User: The target is a translation elongation factor-like protein from the Parcubacteria group, possibly a single domain of it. Its sequence: MAEKKEQKIADVTHIYGQIKVAILHILKPLGEGQTIHFKGHTTDFTQQVESMQIEHEQVQKVKKGDDIGLKVDKDVRVGDEVFLVEE

The starting antibody Fv, numbered sequentially along each chain: VH: EVQLVESGAEVKKPGSSVKVSCMASGGNFSRQISSWVRQAPGQGLEWMGGILVFLDEKNYAQKFQGRVTITADASTSTVYMELSSLRSEDTAVYYCARPSSGGDRPSNNDAFDVWGQGTTVTVSS VL: QSALTQPASLSGSPGQSITISCSGSSSNIGGYDSVSWYQQHPGKAPKLIIYDTSKRPSGVSDRLSGSKSGTTASLTISGLQAEDEADYYCSSEDSSDGYVFGGGTKLTVL

Co-folded model of the target and the binder:
Amino acid sequence: MAEKKEQKIADVTHIYGQIKVAILHILKPLGEGQTIHFKGHTTDFTQQVESMQIEHEQVQKVKKGDDIGLKVDKDVRVGDEVFLVEE
Amino acid sequence: EVQLVESGAEVKKPGSSVKVSCMASGGNFSRQISSWVRQAPGQGLEWMGGILVFLDEKNYAQKFQGRVTITADASTSTVYMELSSLRSEDTAVYYCARPSSGGDRPSNNDAFDVWGQGTTVTVSS
Amino acid sequence: QSALTQPASLSGSPGQSITISCSGSSSNIGGYDSVSWYQQHPGKAPKLIIYDTSKRPSGVSDRLSGSKSGTTASLTISGLQAEDEADYYCSSEDSSDGYVFGGGTKLTVL
Repeated sequence: MAEKKEQKIADVTHIYGQIKVAILHILKPLGEGQTIHFKGHTTDFTQQVESMQIEHEQVQKVKKGDDIGLKVDKDVRVGDEVFLVEE
Repeated sequence: EVQLVESGAEVKKPGSSVKVSCMASGGNFSRQISSWVRQAPGQGLEWMGGILVFLDEKNYAQKFQGRVTITADASTSTVYMELSSLRSEDTAVYYCARPSSGGDRPSNNDAFDVWGQGTTVTVSS
Repeated sequence: QSALTQPASLSGSPGQSITISCSGSSSNIGGYDSVSWYQQHPGKAPKLIIYDTSKRPSGVSDRLSGSKSGTTASLTISGLQAEDEADYYCSSEDSSDGYVFGGGTKLTVL
């Protein structure tokens, strides 16, 4: 089995659990349609990036330094790391 | 310091709608979740829904889906809750609630440490 | 029917310790570290006393402590005082319903 190479692209900095949204602080470019992997002490899952928002605006690409809102498929925690799953 | 002030008491007939307002002062209105919680006389607390203004993201409790609408006006730092098709069991105190902006209290989830004074809505024929 | 189950009432004497239970499921307490407890005196809005399962907001007495085990959360109040007489509500995030409360416990200090 080939080992997937995953590049860290964000940190989870806040959780709005009532609305299932995480805030990601972006470390490297990320685009709509890419697959990301949340990793933490209690967190290990992947999901597609379907919608990203900055300040009430939908965006298709984000860059280092952006703080973005993202709907999460499963529970995450502050301090969880986010990796890009390259294919 | 975050403070929340709600609109005044309402008396409504069954089948009508009510819209309650919650004006915030202090805190980060756009980045702090605003929630609505109701309490019928002699009963417990019920979460109705919440809104995160800077992303315009909302969620509602399943019980209220289709009857509740939560909106915000950032220019006045005000959140609204509208409940339609009122019934007698909707008689309750309606609270707005949110996390404090002044805490050095990181949290994985937002808890409600700032509450409005409550708005009494009475539904009677 | 509340998603989280609490005893309807409890009583204790001044100086005693009491524990209020809050039973949920894997879709709320068991799946999240988000249990909060609220204290409500008559005619007043609820007051947050515990967040993130075991943490106290500034100004809340260390006589109050929270914990969880599996799908059950607990609030313990030691050294009961007259001012502790109130209604207590647990809460948690919920996978289906966003946020849920317990049915509440009326604590009487005799």

Where is the site?

Advisor: It spans the target's strands and loops, taking in T13 to V21, Q53 to H56, and D75 to R77. All structures and binding effects here are inferred by computation, not observed.

User: The first step introduces heavy-chain L55->F and N59->T. What happens to binding?

Advisor: Predicted binding decreases. In CDR-H2, L55 packs against target Q53 and G69, while N59 touches I19 and hydrogen-bonds to the Q18 backbone. The variant cannot be placed reliably, so its contacts are unknown, and either substitution could be responsible.

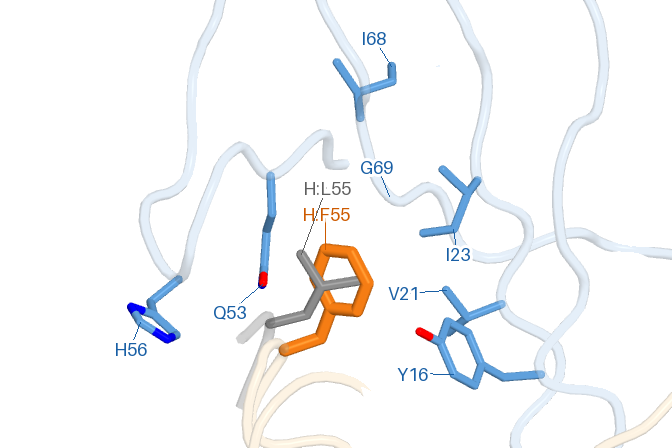
Heavy-chain L55->F near target Q53 and G69, with the old side chain gray, the new one orange and target residues blue. Dashes in these pictures mark polar contacts in a single prediction; only those that persist from model to model count as bonds in the text.

User: Does heavy-chain E57->L bring stronger binding than the baseline?

Advisor: Yes, stronger binding is predicted. This CDR-H2 glutamate rests on target V21 and forms a salt bridge with K71. Leucine gives up the bridge but keeps V21, suggesting that a nonpolar side chain suits this patch better than a charge. It joins the baseline.

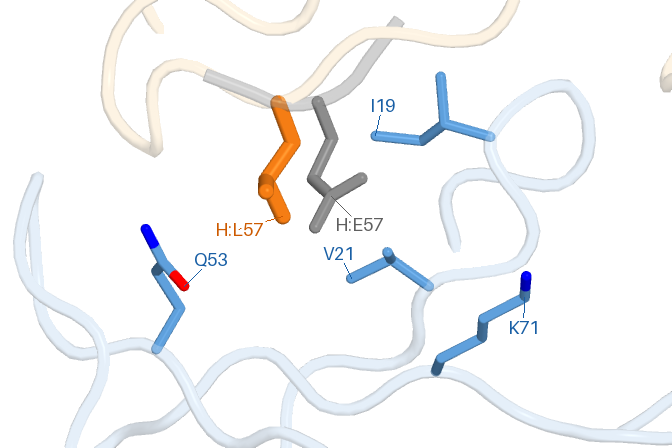
Heavy-chain E57->L with target I19, V21, Q53 and K71.

User: What is the expected outcome of light-chain G98->F?

Advisor: Probably much diminished binding. The CDR-L3 glycine only grazes target G17, Q18 and K20. Phenylalanine packs against K20, but heavy-chain W47, N59 and D110 lose hydrogen bonds to G17 and Q18. Despite new bonds elsewhere, the ring seems to disturb the fit around that loop.

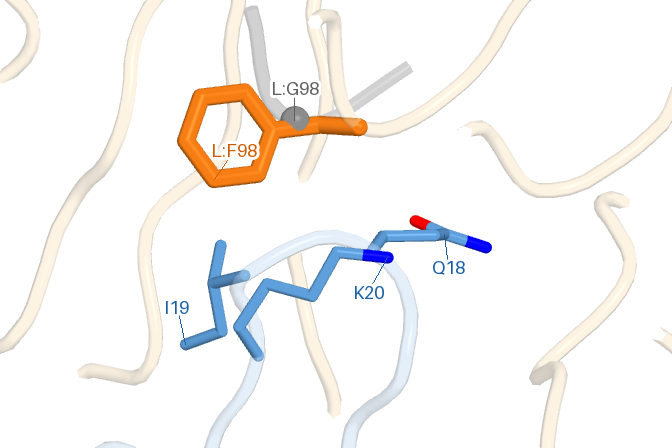
Light-chain G98->F with target Q18, I19 and K20.

User: After heavy-chain I33->V and K58->T, does the antibody bind more or less avidly?

Advisor: More avidly, the predictions suggest. In CDR-H1, isoleucine contacts target Y16 and I19, and the smaller valine adds Q18, perhaps by letting the loop settle closer. CDR-H2 position 58 only brushes I19 with either residue. This step cannot separate the two effects, and both substitutions carry forward.

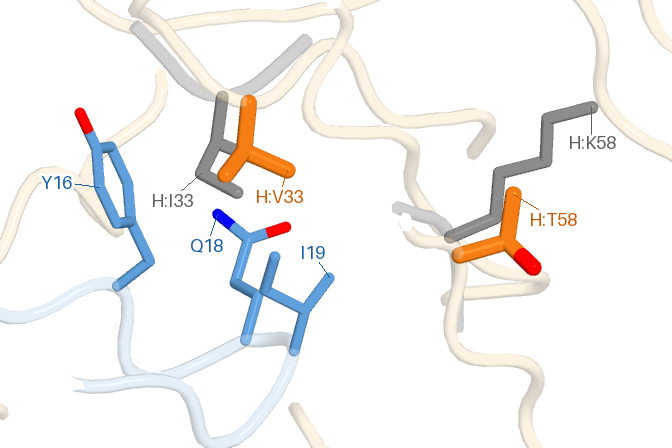
Heavy-chain I33->V and K58->T with target Y16, Q18 and I19.

User: Does the heavy-chain V33->Y variant retain less affinity than the baseline?

Advisor: Yes, it is predicted to retain far less. Valine nestles against target Y16, Q18 and I19, whereas the tyrosine variant yields no dependable arrangement. The space plausibly cannot hold an aromatic ring, so valine stays.

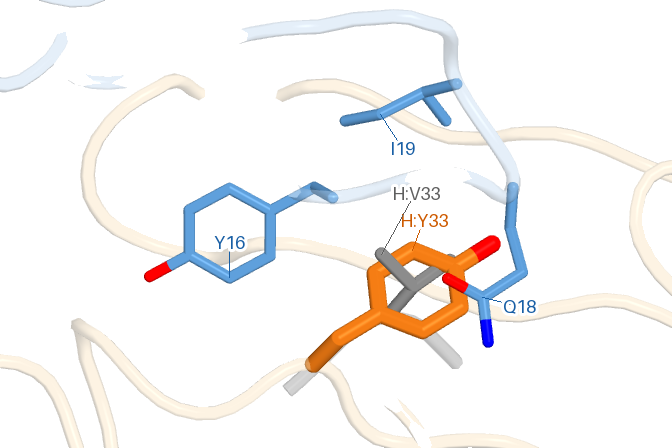
Heavy-chain V33->Y with target Y16, Q18 and I19.

User: Do heavy-chain L57->I and light-chain G98->Y make the antibody stickier?

Advisor: No, less sticky, as modelled. L57 now lies against target Q53, and isoleucine adds I19 and V21. Tyrosine reaches I19 and K20, while heavy-chain N59 shifts its hydrogen bond from the Q18 backbone to that of I19. Phenylalanine at 98 causes the same shift, which makes the ring a suspect, though neither substitution is isolated here.

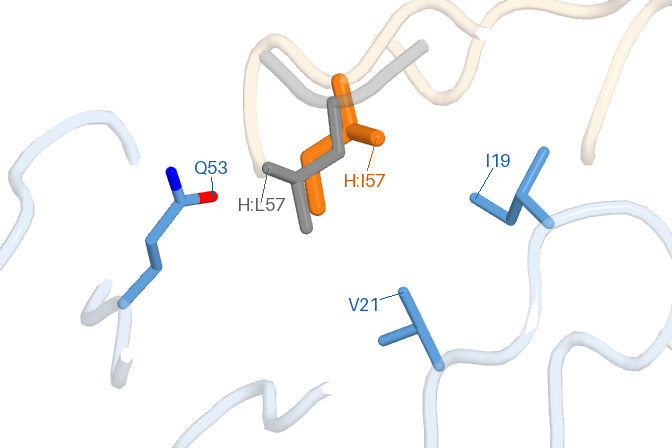
Heavy-chain L57->I with target I19, V21 and Q53.

User: Suppose the next step introduces heavy-chain D56->L. What happens?

Advisor: Predicted binding stays about where it is. The CDR-H2 aspartate skims target H56, and leucine packs against it, with neighboring binder residues gaining contacts too. Those additions bring no clear benefit, for reasons the contacts leave open. The baseline keeps aspartate.

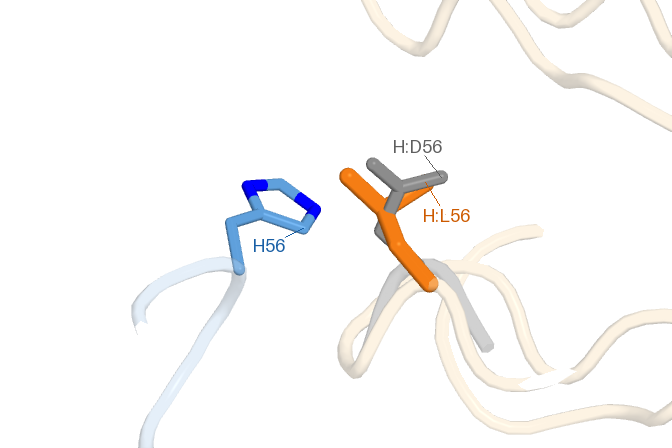
Heavy-chain D56->L with target H56.

User: Does light-chain E93->L give stronger binding than the baseline?

Advisor: Yes, computed binding strengthens. The CDR-L3 glutamate lies against target G17, close to the likewise negative D75. Leucine keeps G17 and adds Q18, so relief of repulsion and better packing may both help. Heavy-chain L55 also gains packing and a backbone hydrogen bond with target Q53. This becomes the baseline.

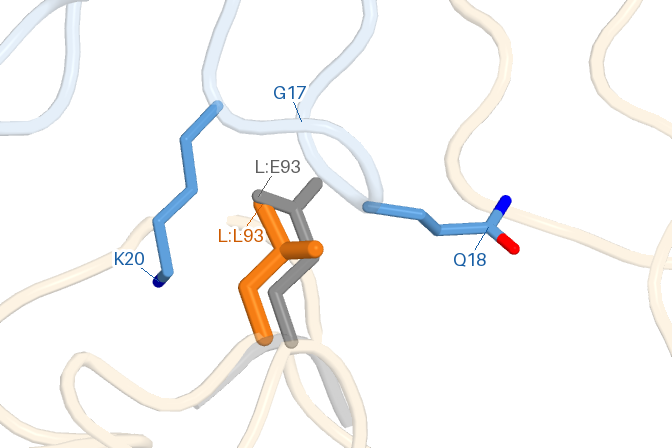
Light-chain E93->L with target G17, Q18 and K20.

User: What outcome is expected from heavy-chain L55->N?

Advisor: Probably sharply diminished binding. Leucine packs against target Q53 and E55. Asparagine hydrogen-bonds to Q53 but loses that packing, and heavy-chain S35 and W47 lose their bonds to Q18. A polar contact apparently cannot replace leucine's nonpolar surface.

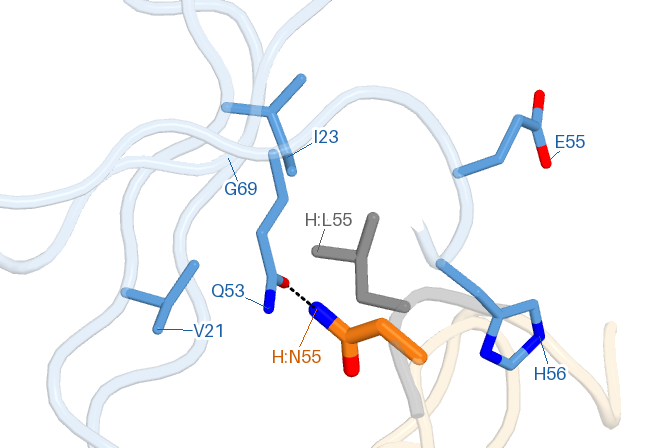
Heavy-chain L55->N with target Q53, E55 and H56.

User: With heavy-chain S107->H and light-chain Y32->N, does it bind more or less avidly?

Advisor: Less avidly, by prediction. CDR-H3 position 107 makes only glancing contact near target H14 and I15, before and after. In CDR-L1, tyrosine packs against target D75, which the shorter asparagine hardly reaches. That loss may explain the result, but the effects are not separated.

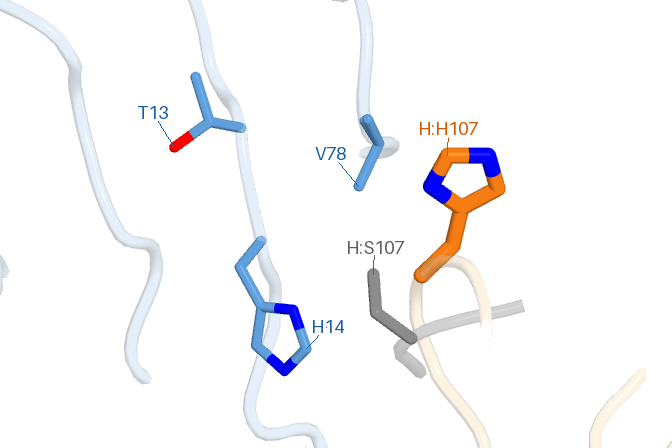
Heavy-chain S107->H with target T13, H14 and V78.

User: Does a variant with heavy-chain I51->W and L55->T retain less affinity than the baseline?

Advisor: Yes, its expected affinity is much lower. CDR-H2 position 51 stays at the fringe of target I19. Threonine at 55 still touches target Q53 but loses the backbone hydrogen bond and the packing on E55. It may be too short, although the bulky tryptophan could also distort the binder's loop.

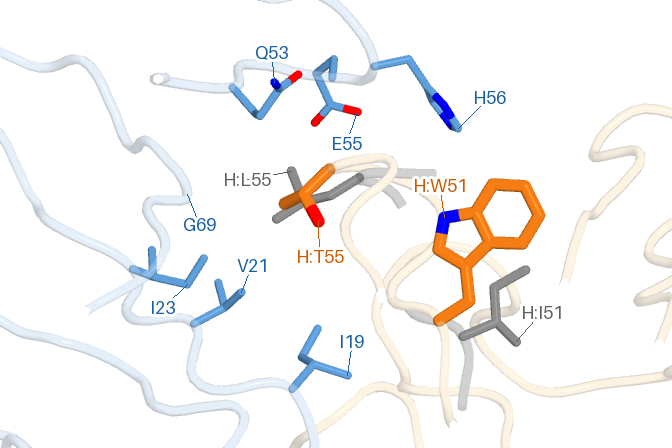
Heavy-chain L55->T and I51->W with target I19, Q53 and E55.

User: Does heavy-chain L57->D make it stickier?

Advisor: No, it is modelled as less sticky. Leucine now contacts target I19. Aspartate keeps that contact and restores the K71 salt bridge, while heavy-chain W47 loses its hydrogen bond to Q18. As with glutamate, the bridge seems not to repay the cost of placing a charge beside nonpolar residues.

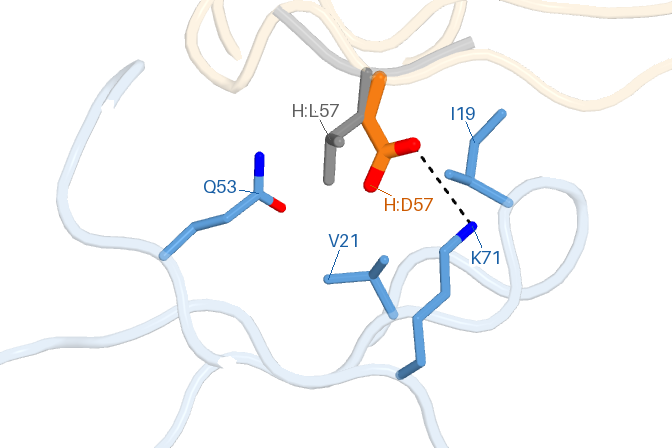
Heavy-chain L57->D with target I19, V21 and K71.

User: What happens to binding if heavy-chain T58->K goes in?

Advisor: Predicted binding holds roughly steady, and threonine stays. Both residues merely brush target I19. Since restoring lysine matters so little, the earlier paired gain probably comes from heavy-chain I33->V.

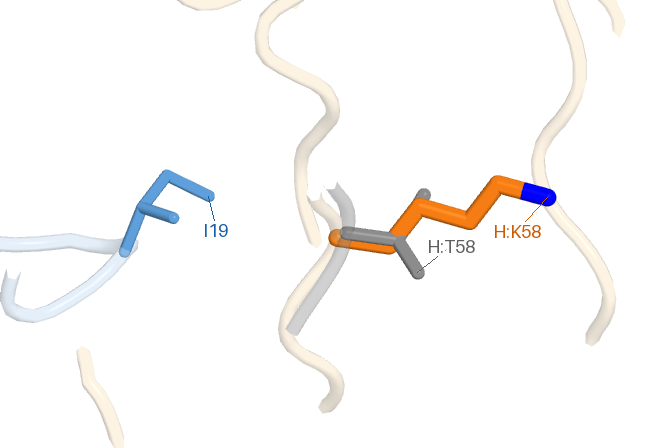
Heavy-chain T58->K with target I19.

User: Do heavy-chain N108->V and light-chain G98->T bring stronger binding than the baseline?

Advisor: No, predicted binding weakens greatly. In CDR-H3, asparagine's slight contact with target I15 gives way to no lasting contact. Threonine presses on target Q18, and heavy-chain W47 loses its hydrogen bond there. The blame cannot be divided, but every variant replacing G98 fares worse, suggesting little room for a side chain.

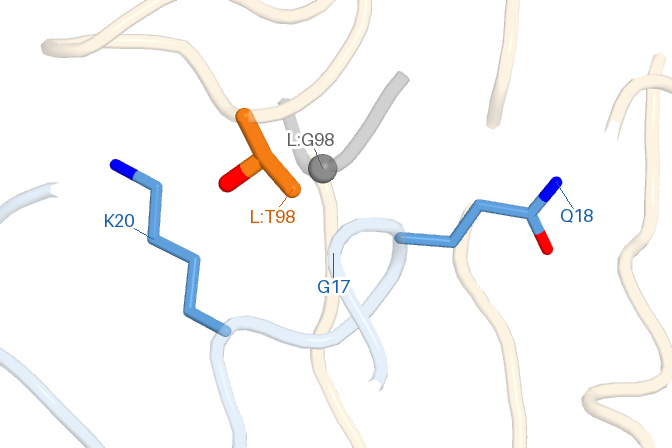
Light-chain G98->T with target G17, Q18 and K20.

User: What is the expected outcome of heavy-chain L55->I?

Advisor: Probably diminished binding. Isoleucine keeps the packing on target E55 but loses both contacts with Q53, and heavy-chain V53 loses its backbone bond to target H56. Isoleucine is as large and nonpolar as leucine, so its branching next to the backbone is the likely difficulty.

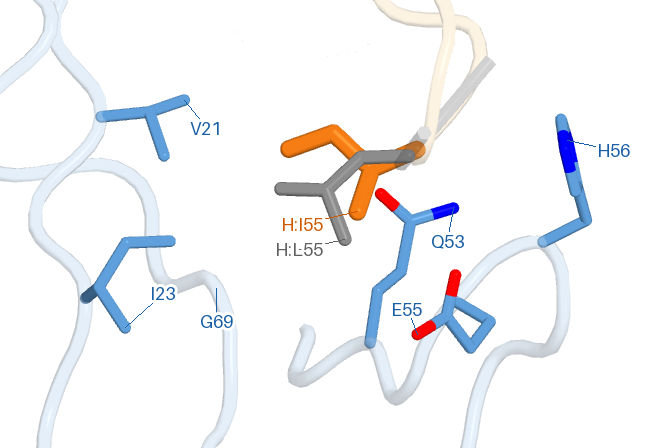
Heavy-chain L55->I with target Q53, E55 and H56.

User: Which design is best overall?

Advisor: The one carrying heavy-chain I33->V, E57->L and K58->T with light-chain E93->L. It is predicted to bind far better than the start, with a confidently modelled interface. Its sequence: VH: EVQLVESGAEVKKPGSSVKVSCMASGGNFSRQVSSWVRQAPGQGLEWMGGILVFLDLTNYAQKFQGRVTITADASTSTVYMELSSLRSEDTAVYYCARPSSGGDRPSNNDAFDVWGQGTTVTVSS VL: QSALTQPASLSGSPGQSITISCSGSSSNIGGYDSVSWYQQHPGKAPKLIIYDTSKRPSGVSDRLSGSKSGTTASLTISGLQAEDEADYYCSSLDSSDGYVFGGGTKLTVL

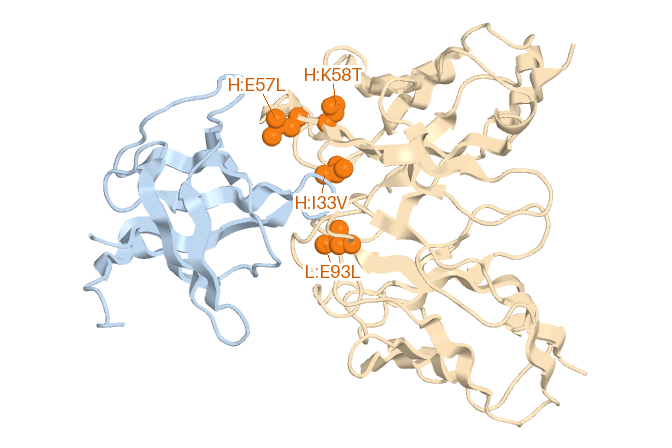
The whole final complex, with the target pale blue, the binder pale orange and side chains that differ from the start as orange spheres.

User: What does this target want from a binder?

Advisor: The predictions favor a close fit around target Y16 to K20. Heavy-chain S35, W47 and N59 hydrogen-bond to Q18, with heavy-chain F112 and light-chain Y99 packed against it, while heavy-chain L52 and F54 cover Y16. Here the models prefer a small nonpolar residue at heavy-chain 33, glycine at light-chain 98, and leucine at light-chain 93, away from any negative charge that would face target D75.

Along target Q53 to H56, they favor CDR-H2 backbone hydrogen bonds and leucine specifically at heavy-chain 55. Another leucine suits heavy-chain 57, beside target I19. Light-chain Y32 and D33 engage target D75 and R77, while heavy-chain 56 and 58 tolerate the alternatives tried.

The predictions argue against aromatic bulk at heavy-chain 33 or light-chain 98, polar residues or isoleucine at heavy-chain 55, and trading leucine at heavy-chain 57 for a salt bridge with target K71.